# Nanobody edits against an ATP-binding protein from Nitrospirota

A helical phenylalanine stands out on the surface of the target, an ATP-binding protein from Nitrospirota, possibly represented here by a single domain. Both CDR1 and CDR2 of the starting nanobody close around this ring, in a site that mixes leucines with acidic side chains. All structures and outcomes below are computational predictions, and none has been measured.

Target sequence: MKETLLEIPSHPKYLSVVRSVIKKLCEIFNVEDSITEDLKLAVDEACTNIIRHAYRDDFTRKISIRLRVSRRRFQAIIEDDGEQTPEQALRGRDLDDVRPGGLGMHFIKKTFDEVRYERHKDINRLTLSREL

Starting nanobody: QVQLQESGGGLVQAGGSLRLSCVASGRLDSYSKMVWFRQAPGKERKFVAAIMYRLILDAESVKGRFTISRDNAKNTVHLQMNSLKPEDTAVYYCHSFDRFDWEKYWGKGTQVTVSS

The predicted pose of the binder on its target:
Amino acid sequence: MKETLLEIPSHPKYLSVVRSVIKKLCEIFNVEDSITEDLKLAVDEACTNIIRHAYRDDFTRKISIRLRVSRRRFQAIIEDDGEQTPEQALRGRDLDDVRPGGLGMHFIKKTFDEVRYERHKDINRLTLSREL
Amino acid sequence: QVQLQESGGGLVQAGGSLRLSCVASGRLDSYSKMVWFRQAPGKERKFVAAIMYRLILDAESVKGRFTISRDNAKNTVHLQMNSLKPEDTAVYYCHSFDRFDWEKYWGKGTQVTVSS
Repeated sequence: MKETLLEIPSHPKYLSVVRSVIKKLCEIFNVEDSITEDLKLAVDEACTNIIRHAYRDDFTRKISIRLRVSRRRFQAIIEDDGEQTPEQALRGRDLDDVRPGGLGMHFIKKTFDEVRYERHKDINRLTLSREL
Repeated sequence: QVQLQESGGGLVQAGGSLRLSCVASGRLDSYSKMVWFRQAPGKERKFVAAIMYRLILDAESVKGRFTISRDNAKNTVHLQMNSLKPEDTAVYYCHSFDRFDWEKYWGKGTQVTVSS
């Protein structure tokens, strides 16, 4: 599967660039518009989590995003060198116990069939996959 | 800046219904995450329901009874509350995070009281 690689500064103003690339790739592969919007928002949420939690609103860092799109599958591989996400946050709390700000992973998991988080040395990797 | 204003609270008998509204003013993106939380006396705020674009999350305790919806033309989010129980008594807060200006917003809340 061919991939498109982006590297963006860890500042919220660059998230629109990521969304635009996702839109264009999905258009190339004729992905349905509502699904395209779901994907854009979920990847945006993942990048938002990195800026806020892995980087603690440090806007001078970088986020690496690899996008693999075909007619049948979407995959995003998102990497950062910030703080590791605790296992508790990755599972998400029961929705009856969620605090303000704890909903992001729930929306991501509603969008993707597979959500995998790994840490190797100093690099966090979030892999998001779904069938189209 | 975004301002959120809740309305529609009140006193209702158990088994009754209420419809809450949250009107957003300012530059809130129509794809922003809109969330209802509630806070019972002496308790911490708890999640009720959220909507982001067309995706909906709801707490298990309200599933099938409460329905969140969004009217983008009026920049309003609603919470339809049916089959109300005394344990639903709380102040209900509208909450949003706007990625456009990187800010969190809270309404001032609306009281819902469900009598036996």

Numbering runs sequentially along each chain and follows no antibody scheme. Every edit is in the nanobody, and each variant is built on and compared with the running best, initially the starting design.

## Y53L/R99Y

Y53L/R99Y is predicted to impair binding. In CDR2, leucine keeps the tyrosine's contacts with target Glu37 and Leu41. In CDR3, Tyr99 hydrogen-bonds to target Glu45 and rests on Thr48, but lacks the arginine's salt bridges to Asp44 and Glu45. The binder's Arg54 also loses its hydrogen bond to target Ser34. Either edit could be responsible, and neither is kept.

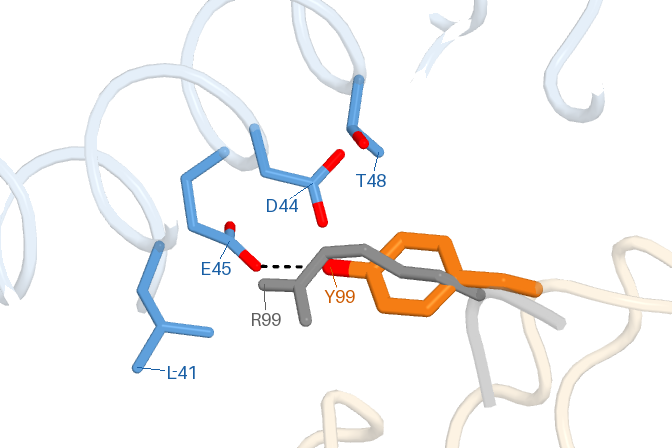
R99Y beside target Leu41, Asp44, Glu45 and Thr48, with the old side chain gray, the new one orange and target residues blue. Each close-up shows one of several predicted models, with close polar atoms joined by dashes; some don't hold up in repeat predictions, and the text doesn't count them.

## L57M/D58T/W102M

Predicted binding is reduced with L57M/D58T/W102M, which is set aside. In CDR2, Met57 retains the leucine's contacts around target Phe107, and position 58 only grazes target Leu95 either way. In CDR3, Met102 still meets target Pro12, Thr48, Ile51 and Arg52, but loses the tryptophan's hydrogen bond to Asp57. A flexible chain may fill this patch less well than a ring.

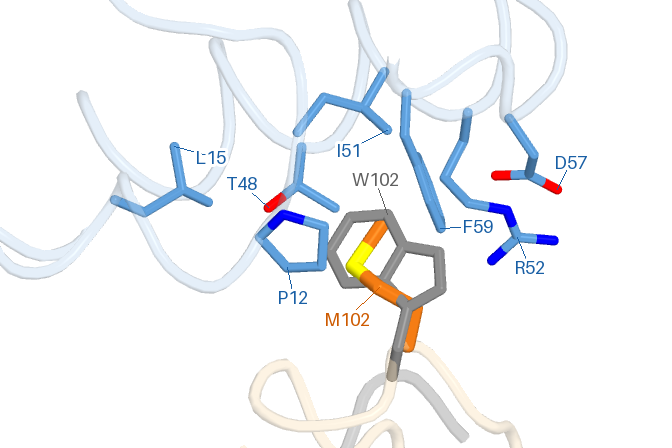
W102M among target Pro12, Thr48, Ile51, Arg52 and Asp57.

## L55A/R99S

L55A/R99S leaves predicted binding essentially unchanged. Alanine at CDR2 position 55 still touches target Phe107, whereas Ser99 makes no lasting contact. The salt bridges to target Asp44 and Glu45 thus appear dispensable here, unless the alanine offsets their loss. The running best stays as it is.

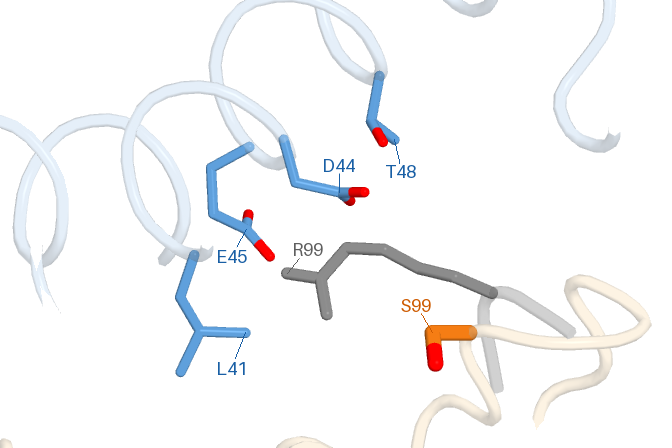
R99S near target Leu41, Asp44, Glu45 and Thr48.

## V35A/I56T/L57Y

V35A/I56T/L57Y is much less likely to bind, by the model. In CDR1, Ala35 is too short to reach target Leu103 as valine does. Tyr57 keeps target Leu95 and His106 but gives up Leu103, Phe107 and Lys110. Although neighbouring Thr56 gains a backbone hydrogen bond to target Lys110, the thinner hydrophobic packing probably dominates. The edits are dropped.

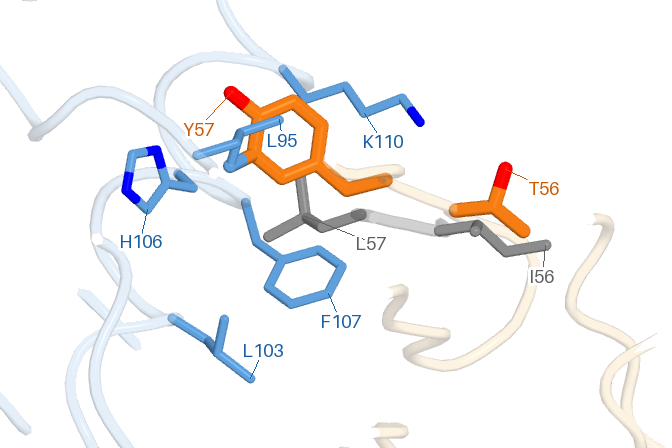
L57Y and I56T with target Leu95, Leu103, His106, Phe107 and Lys110.

## Y53H/L55E

The CDR2 pair Y53H/L55E lowers predicted binding and is not retained. His53 stays against target Leu41 but no longer meets Glu37. Glu55 lies against target Phe107 and Lys110 while bringing its negative charge close to Asp38, a plausible source of repulsion.

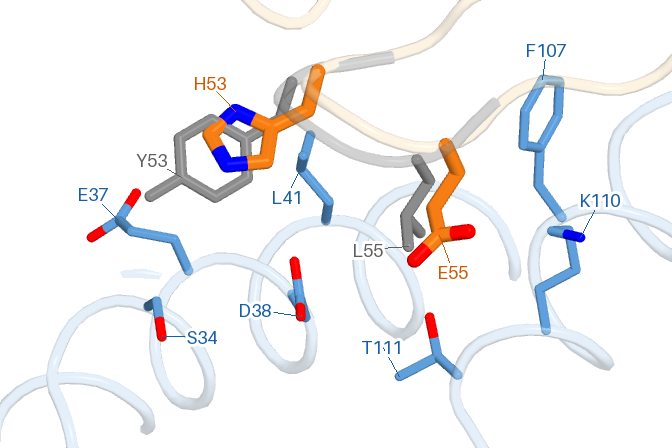
Y53H and L55E near target Glu37, Asp38, Leu41, Phe107 and Lys110.

## V35F/R99H

With V35F/R99H, the nanobody is less likely to bind, by the model. Phe35 contacts target Leu103 just as valine does, so its bulk adds no new partner. His99 replaces the salt bridges with a hydrogen bond to target Asp44. Since serine was tolerated at 99, lost charge alone seems an incomplete explanation. Neither edit is carried forward.

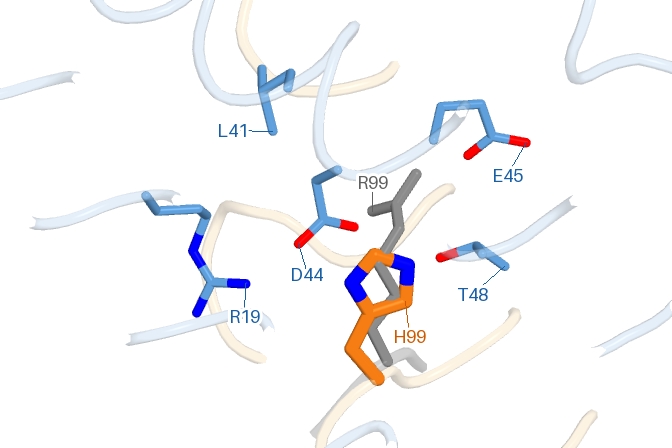
R99H with target Arg19, Leu41, Asp44, Glu45 and Thr48.

## M52W/A59E

M52W/A59E is predicted to impair binding severely and is discarded. In CDR2, Trp52 adds target Glu45 and Gly104 to the methionine's partners, Leu41 and Phe107. However, binder Val35 leaves target Leu103, and binder Ala50 leaves Phe107, suggesting that the indole props the surfaces apart. Glu59 puts a like charge near target Asp96, which also loses its backbone hydrogen bond with binder Glu60.

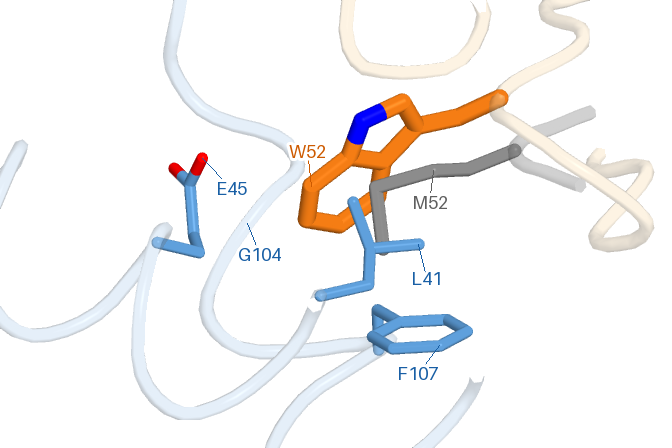
M52W among target Leu41, Glu45, Gly104 and Phe107.

## Y31W/I51Y/W102M

Predicted binding falls sharply with Y31W/I51Y/W102M. In CDR1, Trp31 spreads beyond target Leu41 to Arg19, Lys40 and Asp44. In CDR2, Tyr51 lacks even the isoleucine's faint contact with target Phe107, from which binder Ala50 also withdraws. Met102 keeps target Pro12 and Arg52 but loses Thr48, Ile51 and Asp57. These losses seem to outweigh the wider reach at 31, and the variant is dropped.

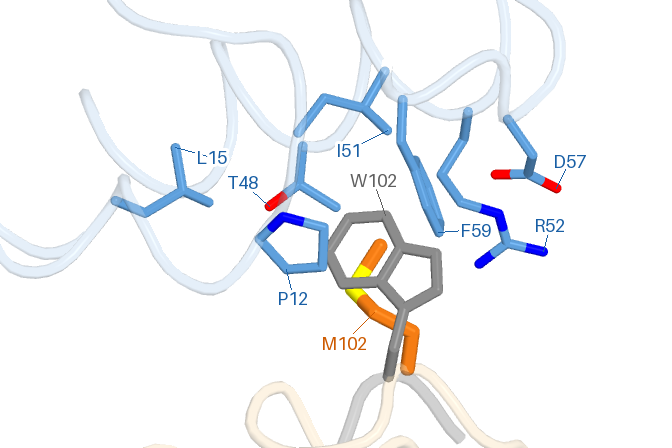
W102M beside target Pro12, Thr48, Ile51, Arg52 and Asp57.

## Y53V/L57M

Y53V/L57M is predicted to weaken binding, so the starting design remains the running best. Val53 keeps target Leu41 without reaching Glu37, and Met57 keeps its hydrophobic partners but loses target Lys110. Binder Arg54 again loses its hydrogen bond to target Ser34, while binder Arg99 approaches the like-charged target Arg19. No single change clearly explains the result.

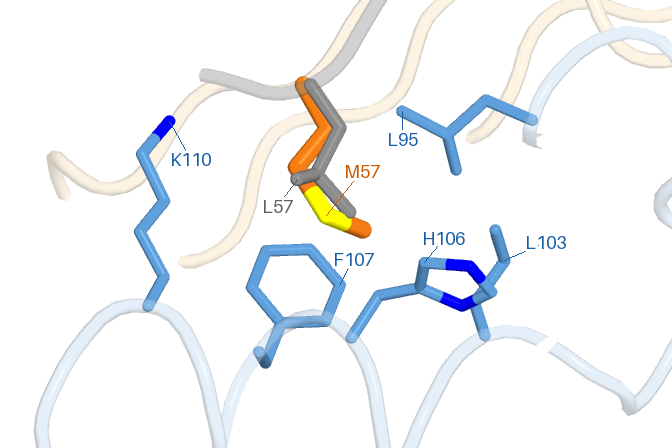
L57M with target Leu95, Leu103, His106, Phe107 and Lys110.

## K33R/M52L

K33R/M52L is predicted to improve binding. In CDR1, Arg33 preserves the lysine's salt bridge to target Glu45 and its contact with Phe107. It also lies against target Leu103 and hydrogen-bonds to the backbone of Pro100, as its longer, multi-donor side chain allows. Leu52 retains target Leu41 and Phe107 and adds Glu45. Both edits plausibly tighten the centre of the interface, and together they enter the running best.

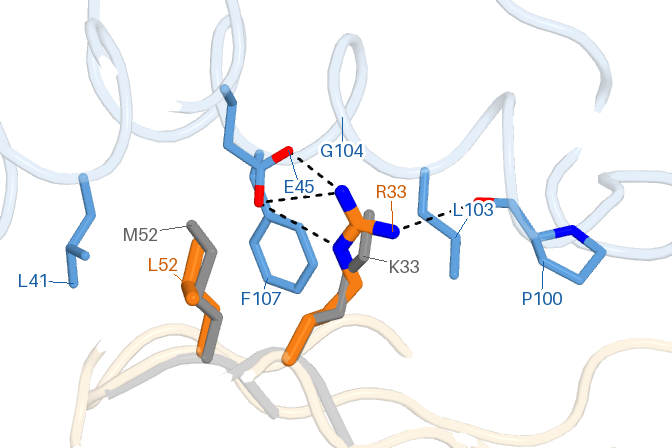
K33R and M52L among target Leu41, Glu45, Pro100, Leu103 and Phe107.

## S30G/L52V

S30G/L52V makes binding less likely, by the model, and is not adopted. Gly30 in CDR1 gives up only a marginal contact with target Leu41. The shorter Val52 touches target Leu41 and Phe107 but misses Glu45, and may underfill this space. Nearby, binder Tyr53 leaves target Leu41, and binder Arg54 loses its hydrogen bond to Ser34.

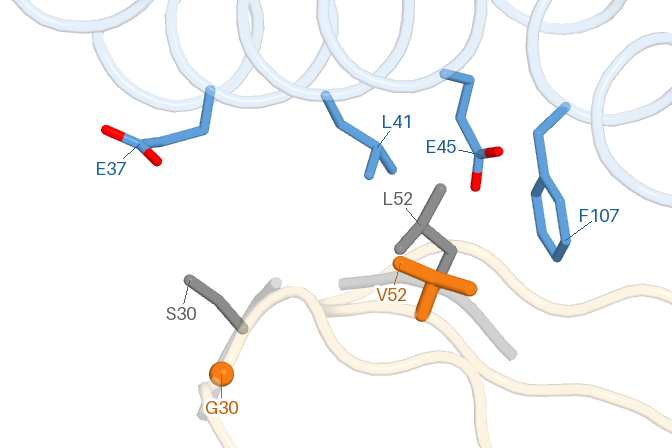
L52V and S30G near target Glu37, Leu41, Glu45 and Phe107.

## L52F/L55H/K104W

Predicted binding is reduced by L52F/L55H/K104W. Phe52 keeps only target Phe107, and binder Arg33 loses its hold on target Pro100, Leu103 and Phe107, perhaps displaced by the ring. His55 gains a hydrogen bond to target Asp38. In CDR3, Trp104 removes a positive charge near target Arg52 and touches Gly101. These apparent gains do not seem to repay the central disruption, and the edits are dropped.

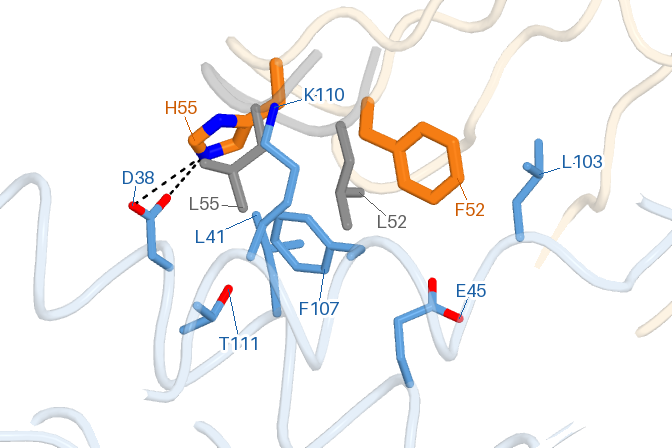
L52F and L55H with target Asp38, Leu41, Glu45, Leu103 and Phe107.

## L52Y/F97Q

L52Y/F97Q is far less likely to bind, by the model, and is left behind. Tyr52 keeps the leucine's partners and adds a hydrogen bond to target Glu45, but binder Ala50 separates from target Phe107, again hinting at crowding. In CDR3, Gln97 only brushes target Arg52, against which the phenylalanine rests. Either change could contribute to the large drop.

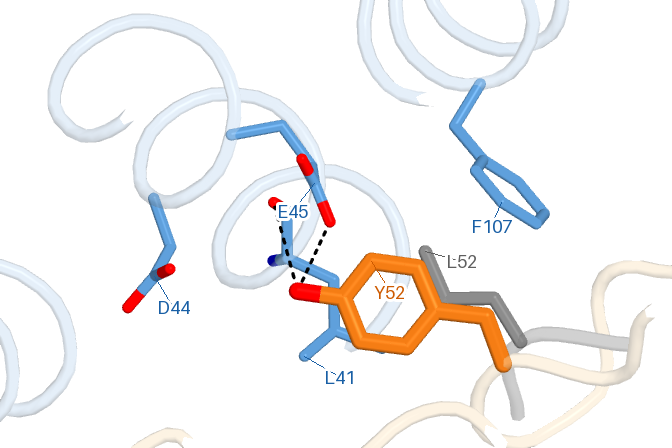
L52Y beside target Leu41, Asp44, Glu45 and Phe107.

## F100S/W102F

Predicted binding is improved by the CDR3 pair F100S/W102F. Ser100, which skims target Pro12 and Lys13, replaces a hydrophobic ring with no stable partner. Phe102 keeps target Pro12, Thr48, Ile51 and Arg52 and adds Leu15, while forgoing the hydrogen bond to Asp57. Set against the methionine variants, this suggests that an aromatic ring matters more than that bond. Both edits join the running best.

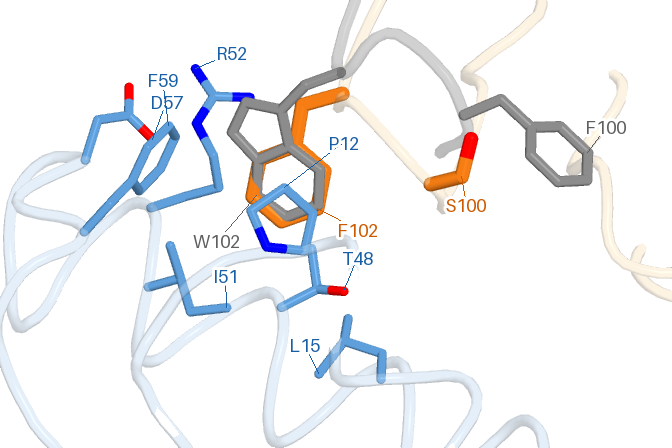
W102F and F100S with target Pro12, Leu15, Thr48, Ile51, Arg52 and Asp57.

## R54H/D58Y

R54H/D58Y is predicted to impair binding and is not kept. In CDR2, His54 still touches target Ser34 but no longer hydrogen-bonds to it, and the salt bridge to Asp38 becomes a hydrogen bond. Tyr58, like aspartate, has only a fleeting contact with target Leu95. Losing the positive charge at this acidic edge is the more evident explanation.

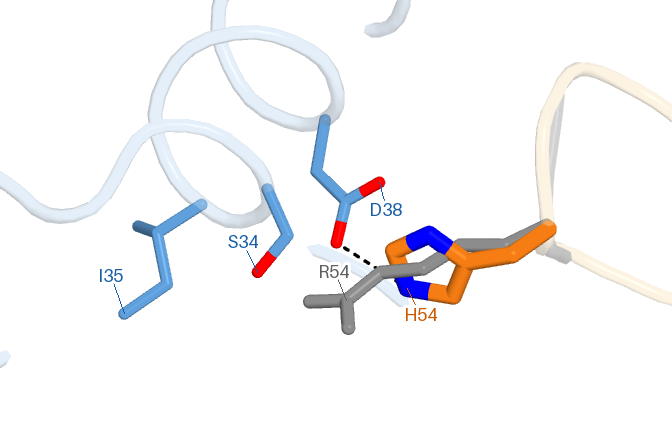
R54H next to target Ser34, Ile35 and Asp38.

## L57W/R99Q

Predicted binding is greatly reduced with L57W/R99Q. Trp57 holds target Phe107 and Lys110 but loses Leu95 and His106. Gln99 trades the salt bridges for a hydrogen bond to target Glu45. Binder Arg33 also releases target Pro100 and Leu103, and binder Leu52 leaves Glu45, so a poorly fitting ring at 57 may disturb the wider interface. The running best is unchanged.

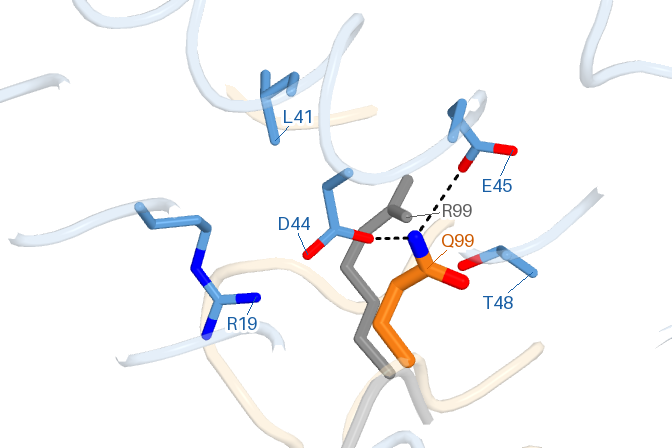
R99Q near target Arg19, Leu41, Asp44, Glu45 and Thr48.

## S30P/Y31T/Y53G

S30P/Y31T/Y53G is more likely to bind, by the model, and becomes the running best. Position 30 has no lasting contact before or after. Thr31 touches target Arg19 and Leu41, giving up the tyrosine's hydrogen bonds to Glu37 and Lys40. Gly53 sheds target Ser34 and Glu37 and scarcely meets Leu41. Meanwhile, binder Arg99 gains contact with target Leu15 and a hydrogen bond to Thr48. Removing the tyrosines may let the loops settle differently, and proline may stiffen CDR1, but the contacts explain the gain only partly.

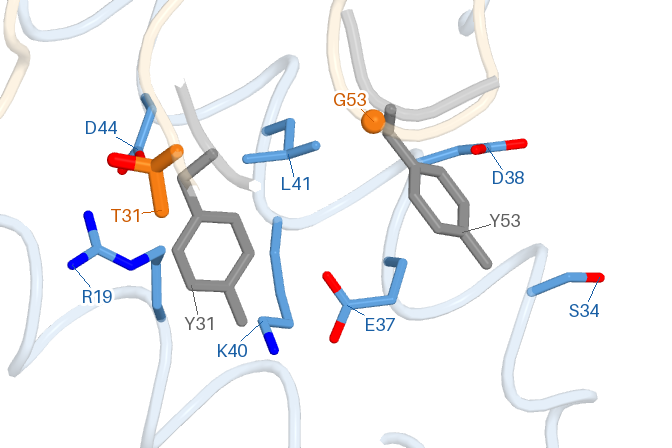
Y31T and Y53G with target Arg19, Ser34, Glu37, Lys40 and Leu41.

## The final design

The best design overall carries S30P/Y31T/K33R/M52L/Y53G/F100S/W102F. It is predicted to bind far better than the start, and its interface is modelled with confidence.

Final nanobody: QVQLQESGGGLVQAGGSLRLSCVASGRLDPTSRMVWFRQAPGKERKFVAAILGRLILDAESVKGRFTISRDNAKNTVHLQMNSLKPEDTAVYYCHSFDRSDFEKYWGKGTQVTVSS

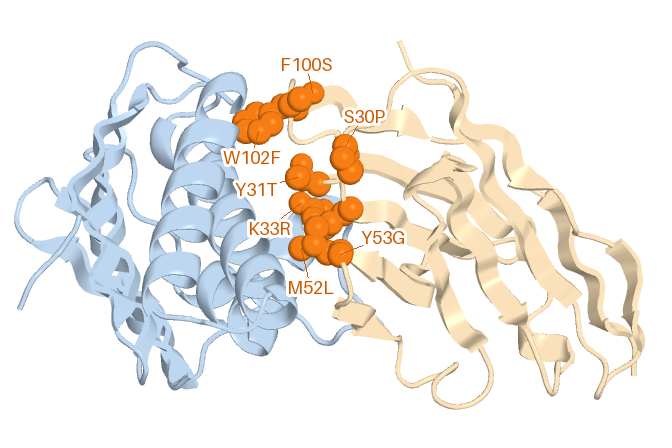
The final complex, with the target pale blue, the nanobody pale orange and side chains that differ from the start as orange spheres.

## What the target wants from a binder

Because every variant combines edits, preferences at single positions remain inferences. The predictions favor close aliphatic packing around target Phe107, Leu103, Leu95 and Leu41, supplied by binder Val35, Ala50, Leu52 and Leu57. Framework Phe47 adds to this packing, while Phe37 and Trp106 cover target Pro100. Binder Phe102 suits the separate patch formed by target Pro12, Thr48, Ile51 and Arg52.

The acidic residues favor arginine partners: binder Arg33 for target Glu45, with its added backbone bond to Pro100, and binder Arg54 for target Asp38. Binder Arg99 bridges target Asp44 and Glu45, although one variant with serine there fares about as well as its parent. At the rim, the predictions favor Thr31 with Gly53 and Pro30, even though variants with leucine, histidine or valine at 53 do worse than tyrosine.

They disfavor aromatic rings at binder positions 35, 52 and 57, undersized side chains at 35 and 52, methionine at 57 or 102, and acidic residues facing target Asp38 or Asp96. Extra contacts from a bulky side chain seem of little value when its neighbours lose their grip on the target's Phe107.